The target is a recombinase zinc beta ribbon domain-containing protein from Micromonosporaceae: MGIMVTAQPRGSRSDPYFLRGLLYCGERRLVPVYSARSARYYACPNLRCRRLLVLAEEIEQLVWGRYVQLNADAADTVSRDRRRDALLTVLQGVRIGASLNDLDFSWRD
The starting binder is a 73-residue minibinder: QIVLSPRAERIYERVMRDYEENGDVEPIEEEGADDFLAVMFARSAADNPALAAIKREAGSPEEFVDQGLRLLQ

This is the structural model for those sequences.
Amino acid sequence: MGIMVTAQPRGSRSDPYFLRGLLYCGERRLVPVYSARSARYYACPNLRCRRLLVLAEEIEQLVWGRYVQLNADAADTVSRDRRRDALLTVLQGVRIGASLNDLDFSWRD
Amino acid sequence: QIVLSPRAERIYERVMRDYEENGDVEPIEEEGADDFLAVMFARSAADNPALAAIKREAGSPEEFVDQGLRLLQ
């Protein structure tokens, strides 16, 4: 148990889901879900989705890798806990197509 | 055959309501995550024969979630 004295809201400070609110399966935004089995997931709320779950570490590596490709110098100075802030400056969202090889990035102007 | 608790159903419905109202959902806490997954898989089983088969064979909600996670990866 990591009880710490802090003046800040607990959930927002420790949220490892840096793609929260940025991932889509079709028209449905994915929901971050912890698992007692130590894996993290983004879940599709569409009950008819063939995928239902996306392993968080996998999609996070793919999206961050794309950011790094396009922003190499900026990315070099971004720690893990600042990735969401960095992504929010350039990315509106990512739509997952038929597979994780089929990502559609919506970049900000 | 597994039986999902009313608590698990309420957790699922609360998450989905928050999603519909806000479009974004805070990460589900560890205790609620298995309940959410169990209900999601059980409801998806109506249209997913592999999940339906797992649902028939599982001896507990915990086993159902374990097997569903293995199937979907």

The site on the target is a mostly nonpolar surface ringed by positive charge. Val31, Pro32, Val33, Tyr34, Tyr41, Ala43 and Leu53 lie in its strands, with Leu47 and Leu52 in nearby loops. Around them sit the target's arginines, among them Arg20, Arg28, Arg29, Arg37, Arg48 and Arg84. The binder meets this surface mainly with its helix 1, the loop after it, helix 2 and helix 4. Structures and outcomes here are all computed, and only experiments could confirm them. Each variant below is compared with the baseline, meaning the best design so far.

Problem: On the starting design, what happens with lysine in place of Tyr19 and tyrosine in place of Phe41? The side chain of Tyr19, in helix 1, hydrogen-bonds to the target's Arg29 backbone and packs on Arg29, Val31 and Pro45. Phe41, in helix 2, packs on the target's Leu53.

Solution: The pair ranks worse, so the baseline stands. Lys19 keeps the packing but loses the hydrogen bond, while Tyr41 reaches Leu52 as well as Leu53. Elsewhere, binder Leu72 lets go of Leu53 and Gln73 loses its hydrogen bond to Tyr41. One likely factor is lysine's positive charge beside Arg29, though the swaps are not separated.

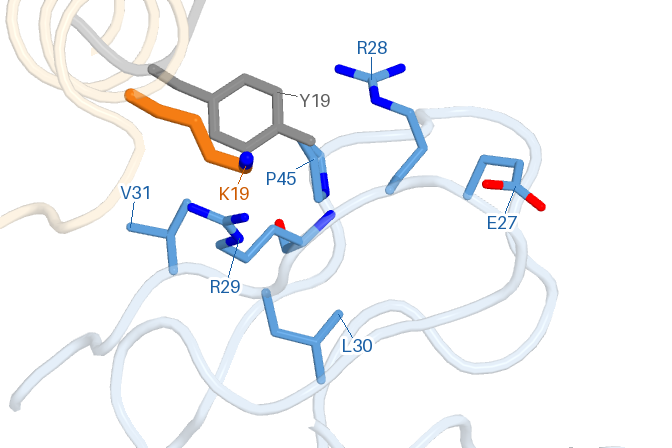
Lysine in place of Tyr19, with the old side chain gray, the new one orange and target residues including Arg29, Val31 and Pro45 blue. Only one of the repeated predictions is pictured each time, with dashes for its possible hydrogen bonds; the discussion ignores those that don't recur across predictions.

Problem: How does phenylalanine in place of Tyr12 fare? Tyr12, in helix 1, only grazes the target's Leu47.

Solution: Computed binding hardly moves, and the swap is not adopted. Phe12 settles more firmly against Leu47, and binder Glu26 gains a salt bridge with the target's Arg10. These contacts look favorable, so they do not explain why nothing is gained.

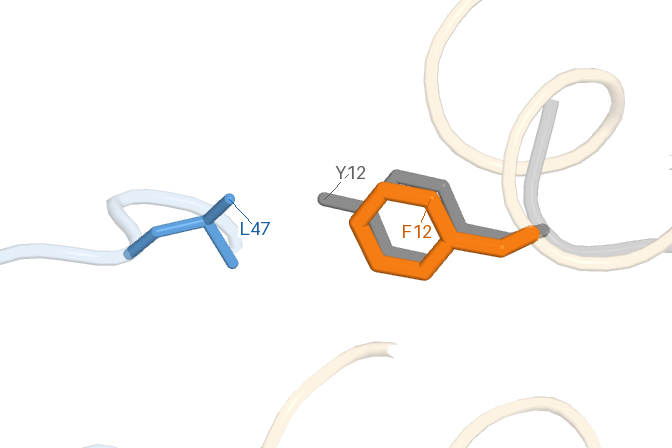
Phenylalanine in place of Tyr12, near the target's Leu47.

Problem: What if aspartate takes the place of Phe36 and leucine the place of Phe41? Both are in helix 2, with Phe36 packing on the target's Val33 and Phe41 on Leu53.

Solution: This variant ranks far worse, and the baseline is unchanged. The model no longer settles on a dependable placement for the binder, so there are no new contacts to read. Putting a charged aspartate where an aromatic ring met a valine is a probable cause, but the change at 41 came with it.

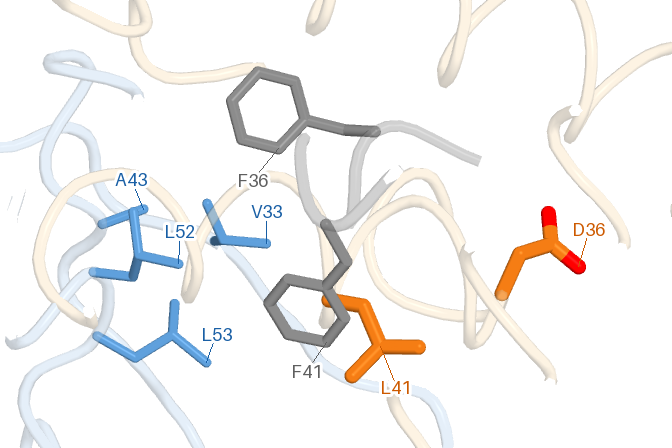
Aspartate in place of Phe36 and leucine in place of Phe41, laid onto the earlier design's pose, with the target's Val33, Ala43, Leu52 and Leu53.

Problem: Is Ser44 better as it is, or with alanine in its place? This helix 2 side chain hydrogen-bonds to the backbone of the target's Leu47 and packs on Leu52.

Solution: Computed binding goes up with alanine, which joins the baseline. Ala44 gives up the hydrogen bond but packs on both Leu47 and Leu52. Probably a small nonpolar side chain suits these two leucines better than a polar one.

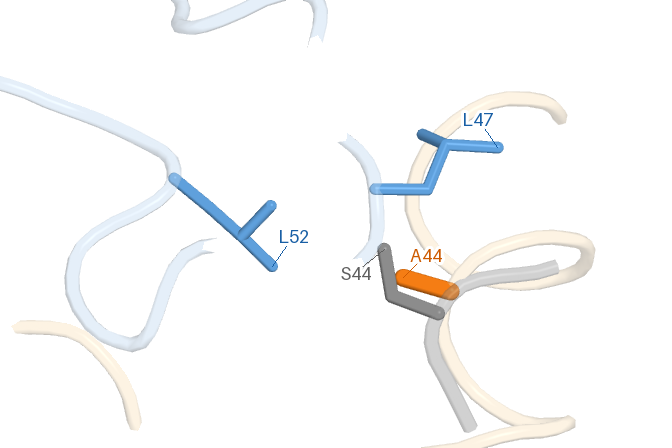
Alanine in place of Ser44, beside the target's Leu47 and Leu52.

Problem: What is the effect of valine in place of Ile28 together with serine in place of Asp47? Ile28, in the loop before helix 2, packs on the target's Val33. Asp47, in helix 2, packs on Arg48 and forms a salt bridge with it.

Solution: The pair is predicted to be helpful, and both swaps are carried forward. Val28 still packs on Val33, and its backbone hydrogen-bonds to the backbones of Pro32 and Tyr34. Ser47 touches Arg48 without the salt bridge, and binder Ala33 loses Tyr34. Valine likely works because it stays nonpolar against a valine, but neither swap can claim the gain alone.

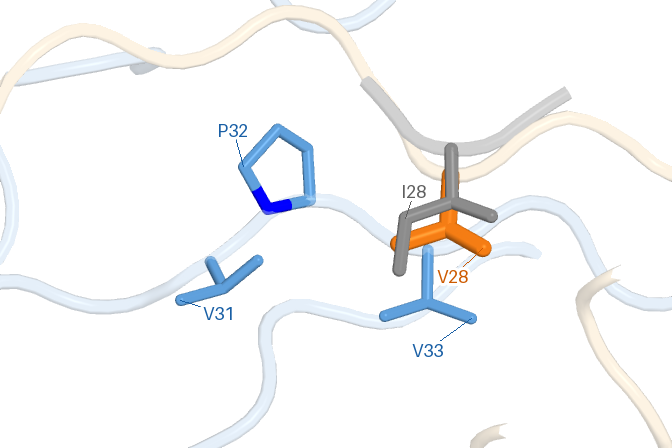
Valine in place of Ile28, near the target's Val31, Pro32 and Val33.

Problem: Can the baseline take glutamine in place of Tyr12, lysine in place of Tyr19, methionine in place of Leu69 and glutamine in place of Leu72? Tyr12 grazes the target's Leu47. Tyr19 hydrogen-bonds to Arg29's backbone and packs on Arg29, Val31 and Pro45. In helix 4, Leu69 packs on Tyr41, and Leu72 on Leu52 and Leu53.

Solution: Computed binding goes down sharply, and none of the four is kept. Again the model finds no placement it can trust, so the contacts cannot say which swap matters most. Polar glutamine at 72, facing two target leucines, is a plausible contributor.

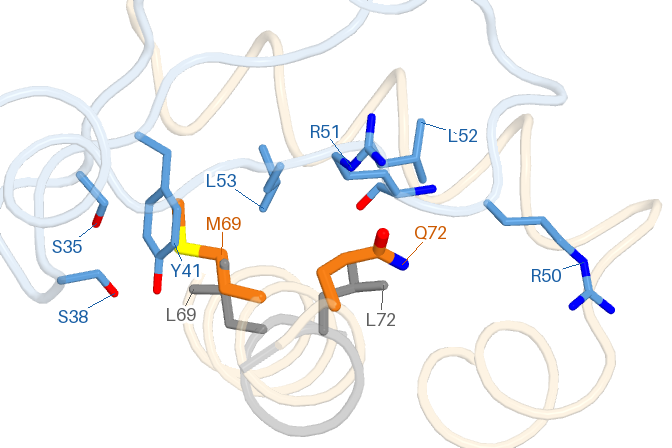
Glutamine in place of Leu72 and methionine in place of Leu69, with the target's Tyr41, Leu52 and Leu53 among the residues drawn.

Problem: What do histidine in place of Gly32 and phenylalanine in place of Met40 do together? Gly32, in helix 2, has no steady target contact. Met40, in the same helix, packs on the target's Ala43 and Leu53.

Solution: The result is about level with the baseline, which keeps Gly32 and Met40. Phe40 reaches Ala43, Cys44, Leu47, Leu52 and Leu53, while His32 touches nothing steadily. The side chain of Ser47 gains a hydrogen bond to Leu47's backbone, and Ala44 loses its packing there. The broader contact at 40 brings no predicted gain, and the contacts do not show why.

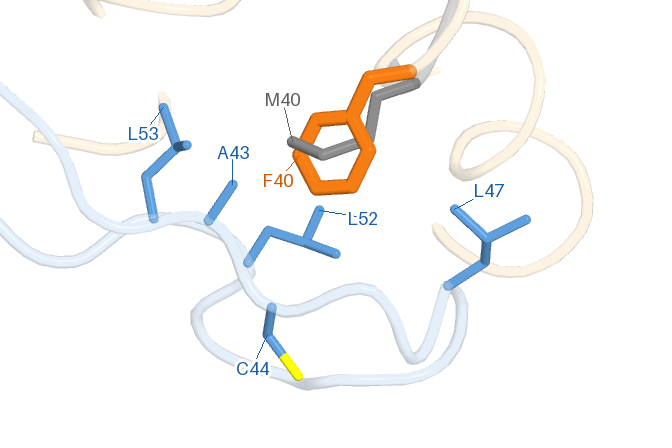
Phenylalanine in place of Met40, among the target's Ala43, Cys44, Leu47, Leu52 and Leu53.

Problem: Does the charge on Arg43 matter, if glutamine goes in place of it? Arg43, in helix 2, packs on the target's Leu47.

Solution: Glutamine ranks worse, and Arg43 stays. Yet Gln43 also packs on Leu47, and binder Ala33 even picks up Tyr34. The listed contacts therefore leave the drop unexplained.

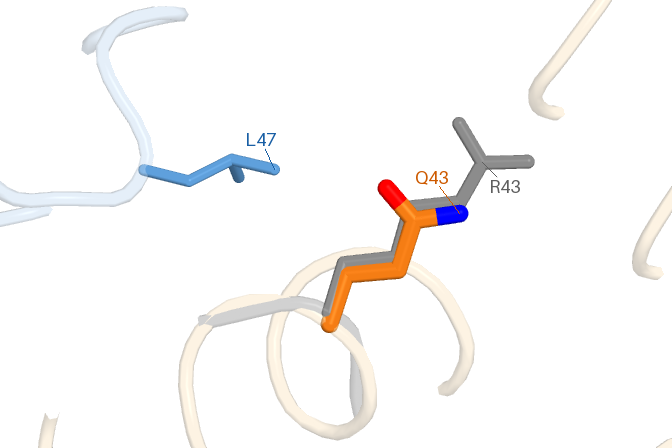
Glutamine in place of Arg43, beside the target's Leu47.

Problem: Now take four swaps at once: asparagine in place of Asp18, histidine in place of Tyr19, histidine in place of Gly32 and phenylalanine in place of Met40. Where does that lead? Asp18 and Gly32 have no steady target contact. Tyr19 hydrogen-bonds to Arg29's backbone and packs on Arg29, Val31 and Pro45, while Met40 packs on Ala43 and Leu53.

Solution: The set ranks better, and all four swaps enter the baseline. His19 keeps the hydrogen bond to Arg29's backbone and packs on Arg29, Leu30 and Val31, leaving Pro45. Phe40 spreads over Ala43, Cys44, Leu47, Leu52 and Leu53, Ser47 hydrogen-bonds to Leu47's backbone, and Ala44 loses Leu47. Asn18 and His32 still touch nothing steadily. The swaps at 32 and 40 made no difference as a pair, so the gain seems to need position 18, position 19 or both. Histidine plausibly fits at 19 because, like tyrosine, it is aromatic and can hydrogen-bond.

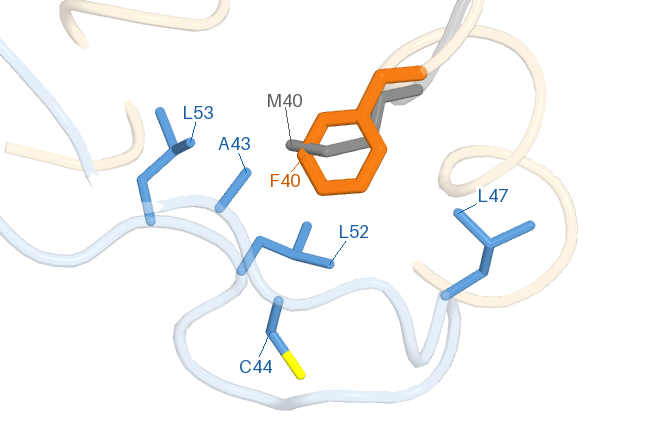
Phenylalanine in place of Met40, with the target's Ala43, Cys44, Leu47, Leu52 and Leu53.

Problem: How does the new baseline respond to valine in place of Arg43 and tryptophan in place of Leu72? Arg43 packs on the target's Leu47, and Leu72 packs on Leu52 and Leu53.

Solution: The pair is predicted to be strongly harmful and is dropped. Val43 still packs on Leu47. Trp72 gains contacts, packing on Arg51, Leu52 and Leu53 and hydrogen-bonding through its side chain to the backbones of Arg51 and Leu53. Meanwhile, binder Asp24 loses its salt bridge with Arg20, and Phe40 loses Leu47. Tryptophan may simply be too large for this spot, although the swap at 43 could share the blame.

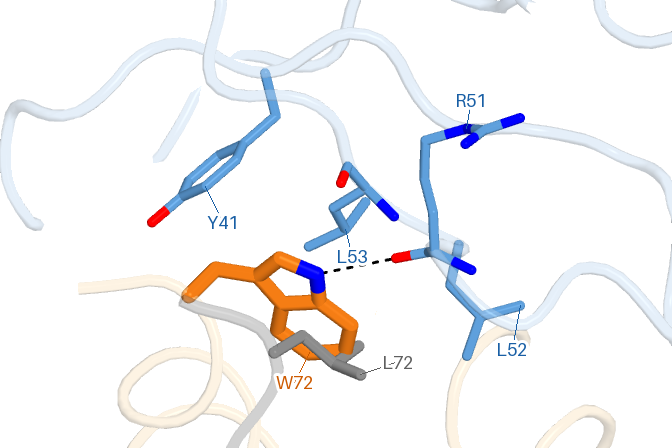
Tryptophan in place of Leu72, near the target's Tyr41, Arg51, Leu52 and Leu53.

Problem: What follows from phenylalanine in place of Ala44, glutamine in place of Ser47, glutamine in place of Asp66 and aspartate in place of Leu72? Ala44 packs on the target's Leu52, and Ser47 hydrogen-bonds to Leu47's backbone. Asp66, in helix 4, packs on Arg37 and forms a salt bridge with it, and Leu72 packs on Leu52 and Leu53.

Solution: Far worse is the ranking here, and the baseline holds. Phe44 packs on Asn46, Leu47 and Leu52, but Gln47 only skims Leu47 and Arg48, Gln66 has no steady contact, and Asp72 keeps Leu53 alone. Met16 gains Val31 and Phe41 gains Leu52, while Phe40 and Arg43 both lose Leu47. A charged aspartate facing leucines probably hurts, but the four effects cannot be split.

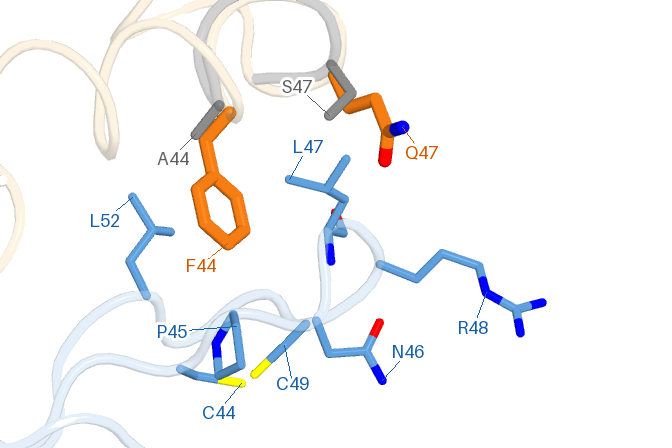
Phenylalanine in place of Ala44 and glutamine in place of Ser47, with target residues including Asn46, Leu47, Arg48 and Leu52.

Problem: What if asparagine goes in place of both Val15 and Phe36? Val15, in helix 1, grazes the target's Val31, and Phe36 packs on Val33.

Solution: Computed binding drops a long way, and neither swap is kept. Asn15 grazes Val31 and Pro32, but Asn36 holds nothing steadily. Met16 gains Val31. His19 packs on Pro32 instead of Arg29, and bonds to Arg29 through its own backbone rather than its side chain. Val28 loses its backbone bond to Pro32. A polar side chain at 36 likely suits this nonpolar surface poorly, with the swap at 15 a possible accomplice.

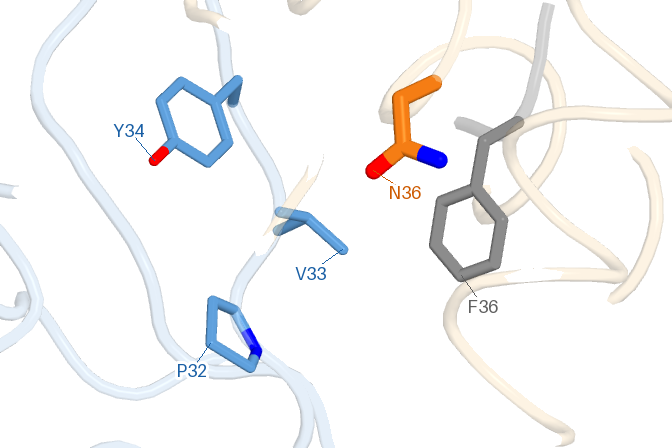
Asparagine in place of Phe36, near the target's Pro32, Val33 and Tyr34.

Problem: Should Asp24 keep its charge, or does glycine in place of it do as well? Asp24, in the loop after helix 1, forms salt bridges with the target's Arg20 and Arg84.

Solution: Glycine ranks better and becomes part of the baseline, even though both salt bridges go. The backbone of Gly24 now bonds to that of Gly21, and Val25's backbone hydrogen-bonds to Arg20. Gln73 gains a hydrogen bond to Ser38, and Met16 moves from Pro45 to Val31. Pro27 loses Asp15, and Phe36 loses Val33. Perhaps the smaller residue lets the loop's backbone come closer to the target.

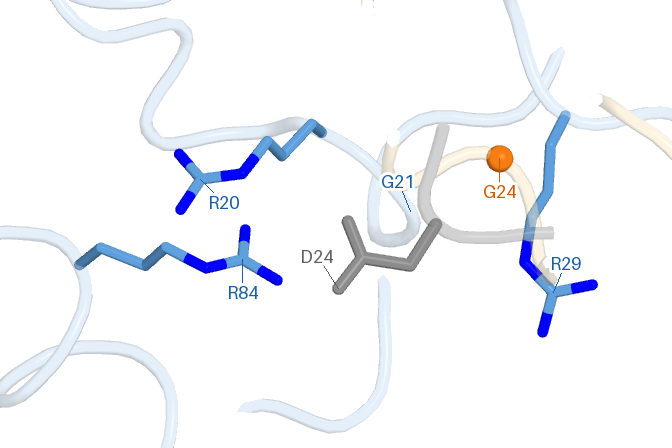
Glycine in place of Asp24, with the target's Arg20, Gly21, Arg29 and Arg84.

Problem: Does the same hold next door, with glycine in place of Val25? Val25 packs on the target's Arg20, and its backbone hydrogen-bonds to that residue.

Solution: Here glycine ranks worse, and Val25 remains. Gly25 merely brushes Arg20 and Pro32. Met16 returns from Val31 to Pro45, Phe36 regains Val33, and Gln73 loses Ser38. The likely reason is that glycine has no side chain to pack with.

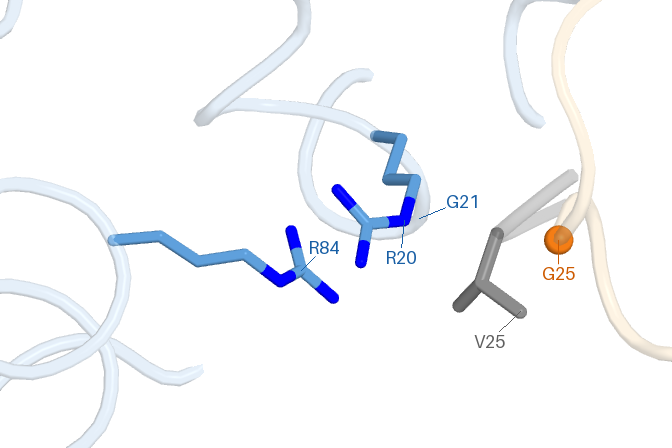
Glycine in place of Val25, near the target's Arg20, Gly21 and Arg84.

Problem: What comes of aspartate in place of Glu30, phenylalanine in place of both Leu51 and Leu69, and arginine in place of Leu72? Glu30, in helix 2, has no steady target contact, and Leu51, in helix 3, grazes the target's Leu52. Leu69 packs on Tyr41, and Leu72 on Leu52 and Leu53.

Solution: The combination ranks worse and goes no further, despite several new contacts. Asp30 packs on Arg13 and forms a salt bridge with it, Phe51 packs on Leu52, and Phe69 covers Ser35, Tyr41 and Leu53. Arg72 packs on Tyr41 and Leu53, and Gln73 loses Ser38. Bringing a charge to the nonpolar patch at 72 may outweigh the gains, but no swap is tested alone.

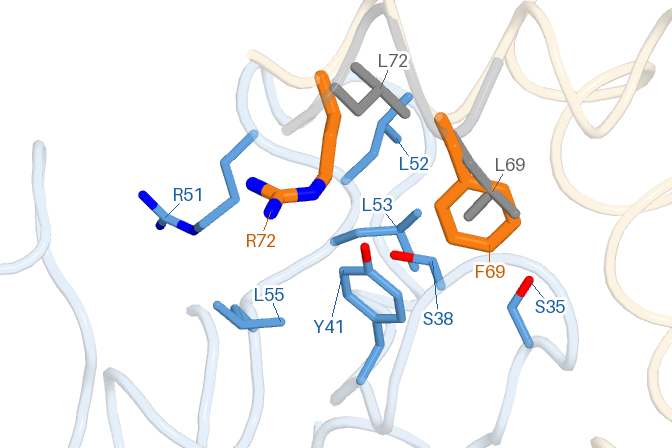
Phenylalanine in place of Leu69 and arginine in place of Leu72, with target residues including Ser35, Tyr41, Leu52 and Leu53.

Problem: And with alanine in place of Glu62 and isoleucine in place of Leu72? Glu62, in helix 4, forms a salt bridge with the target's Arg37, while Leu72 packs on Leu52 and Leu53.

Solution: Predicted to be harmless, the pair ranks about even with the baseline and is not taken up. Ala62 barely meets Arg37, Ile72 packs on Leu53 only, and Gln73 loses Ser38. Isoleucine probably passes because it is nonpolar and close to leucine in size.

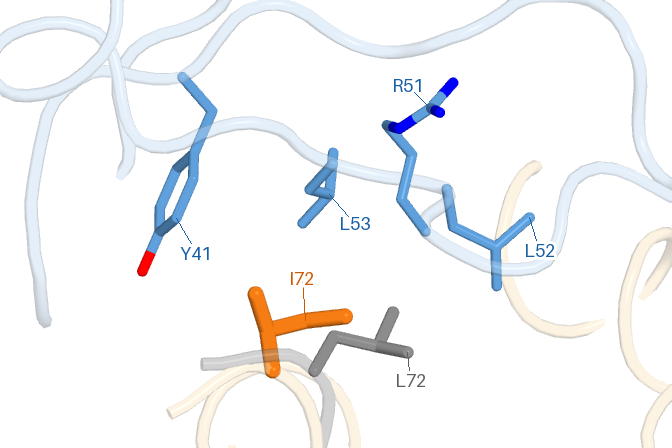
Isoleucine in place of Leu72, near the target's Tyr41, Arg51, Leu52 and Leu53.

Problem: What if position 47 turns acidic again, with aspartate in place of Ser47? The serine side chain hydrogen-bonds to the backbone of the target's Leu47.

Solution: Little changes in the ranking, and serine stays. Asp47 gives up that hydrogen bond and packs on Arg48. Attraction between opposite charges may offset the lost bond.

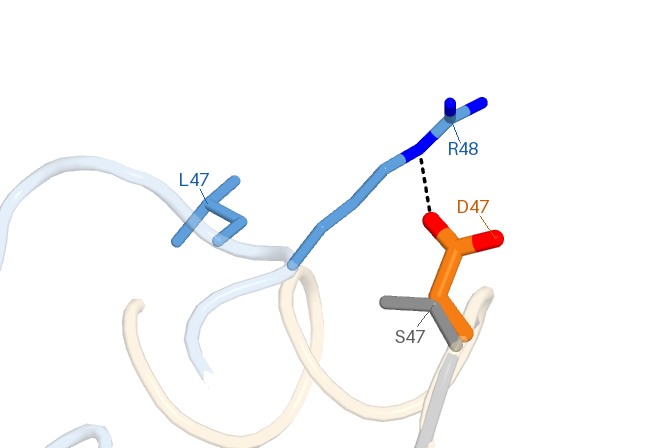
Aspartate in place of Ser47, with the target's Leu47 and Arg48.

Problem: How do phenylalanine in place of His19, glycine in place of Val25, arginine in place of Ala44 and aspartate in place of Ala46 behave together? His19 hydrogen-bonds to Arg29's backbone and packs on Arg29 and Val31. Val25 packs on Arg20 and bonds to it through its backbone. Ala44 packs on Leu52, and Ala46, in helix 2, has no steady target contact.

Solution: A large fall in computed binding follows, and the baseline survives intact. Phe19 packs on Arg29, Leu30, Val31 and Pro32 but has no hydrogen bond, and Gly25 only brushes Arg20 and Pro32. Arg44 packs on Leu47 and Leu52, and its side chain bonds to the backbones of Cys44 and Pro45. Asp46 touches nothing steadily. Met16 gains Pro45, Pro27 gains Asp15 and Phe36 gains Val33, whereas Gly24 loses Gly21, and Phe40 and Arg43 lose Leu47. Glycine at 25 ranked worse by itself, so it probably contributes; the rest of the fall cannot be assigned.

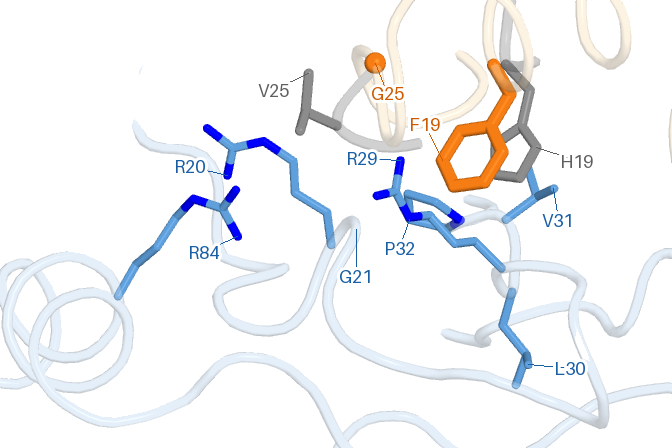
Phenylalanine in place of His19 and glycine in place of Val25, with target residues including Arg20, Arg29, Val31 and Pro32.

Problem: Finally, what do arginine in place of Glu20 and leucine in place of Glu26 do? Glu20, in helix 1, forms a salt bridge with the target's Arg28, and Glu26, in the loop, only grazes Pro32.

Solution: The pair ranks worse, leaving the baseline as it is. The new binder Arg20 finds no steady partner, Leu26 still just grazes Pro32, and Met16 gains Pro45. Reversing the charge opposite Arg28 likely replaces attraction with repulsion, though the change at 26 is not ruled out.

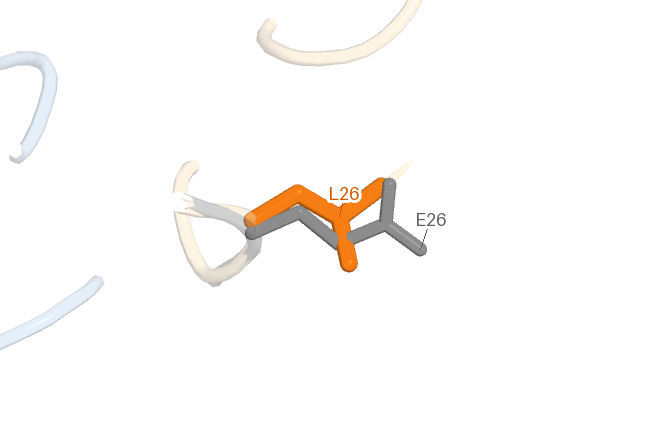
Leucine in place of Glu26, with no target residue close enough to be drawn.

The best design overall is the baseline reached with glycine at 24. It carries Asn18, His19, Gly24, Val28, His32, Phe40, Ala44 and Ser47, and ranks far better than the start: QIVLSPRAERIYERVMRNHEENGGVEPVEEEHADDFLAVFFARAAASNPALAAIKREAGSPEEFVDQGLRLLQ

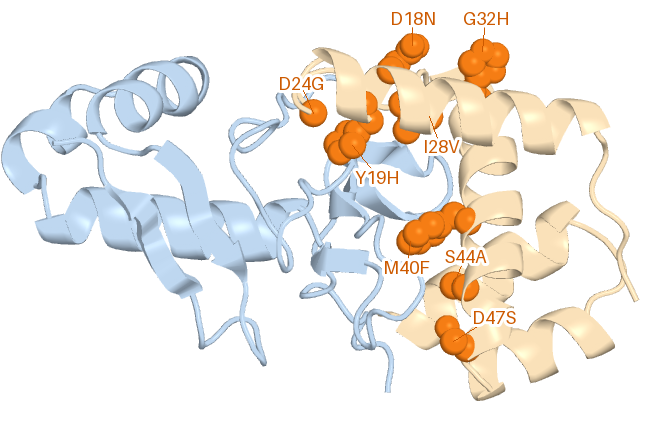
The whole final complex, with the target pale blue, the binder pale orange and the side chains that differ from the start shown as orange spheres.

Problem: What, then, does this target want from a binder?

Solution: The predictions favor a nonpolar core with selective polar contacts around it. At 72, facing Leu52 and Leu53, leucine or isoleucine looks suitable, while every variant with a polar, charged or much larger side chain there loses ground, always alongside other swaps. Position 36 seems to want phenylalanine, since both polar replacements sit in pairs that rank far worse. At 44, small alanine beats serine on its own, and the groups carrying phenylalanine or arginine there fail badly. Phe40 covers a wide patch, but its own benefit is unproven.

At 19, an aromatic side chain that also hydrogen-bonds to Arg29's backbone looks best. Lysine and phenylalanine appear there only in losing groups. In the loop, glycine is favored at 24 and valine at 25, each tested alone, and valine at 28 is part of a helpful pair.

Charge needs more care. Glu20 suits Arg28, and Asp66 suits Arg37, but the evidence for each comes from combined swaps. Not every salt bridge pays: losing those of Asp24 ranks better, and serine and aspartate are about equal at 47 in the later design. Arg43 is worth keeping, though its contacts do not say why. Above all, the predictions warn against placing charge on the leucine patch, and against counting contacts as proof of a better binder.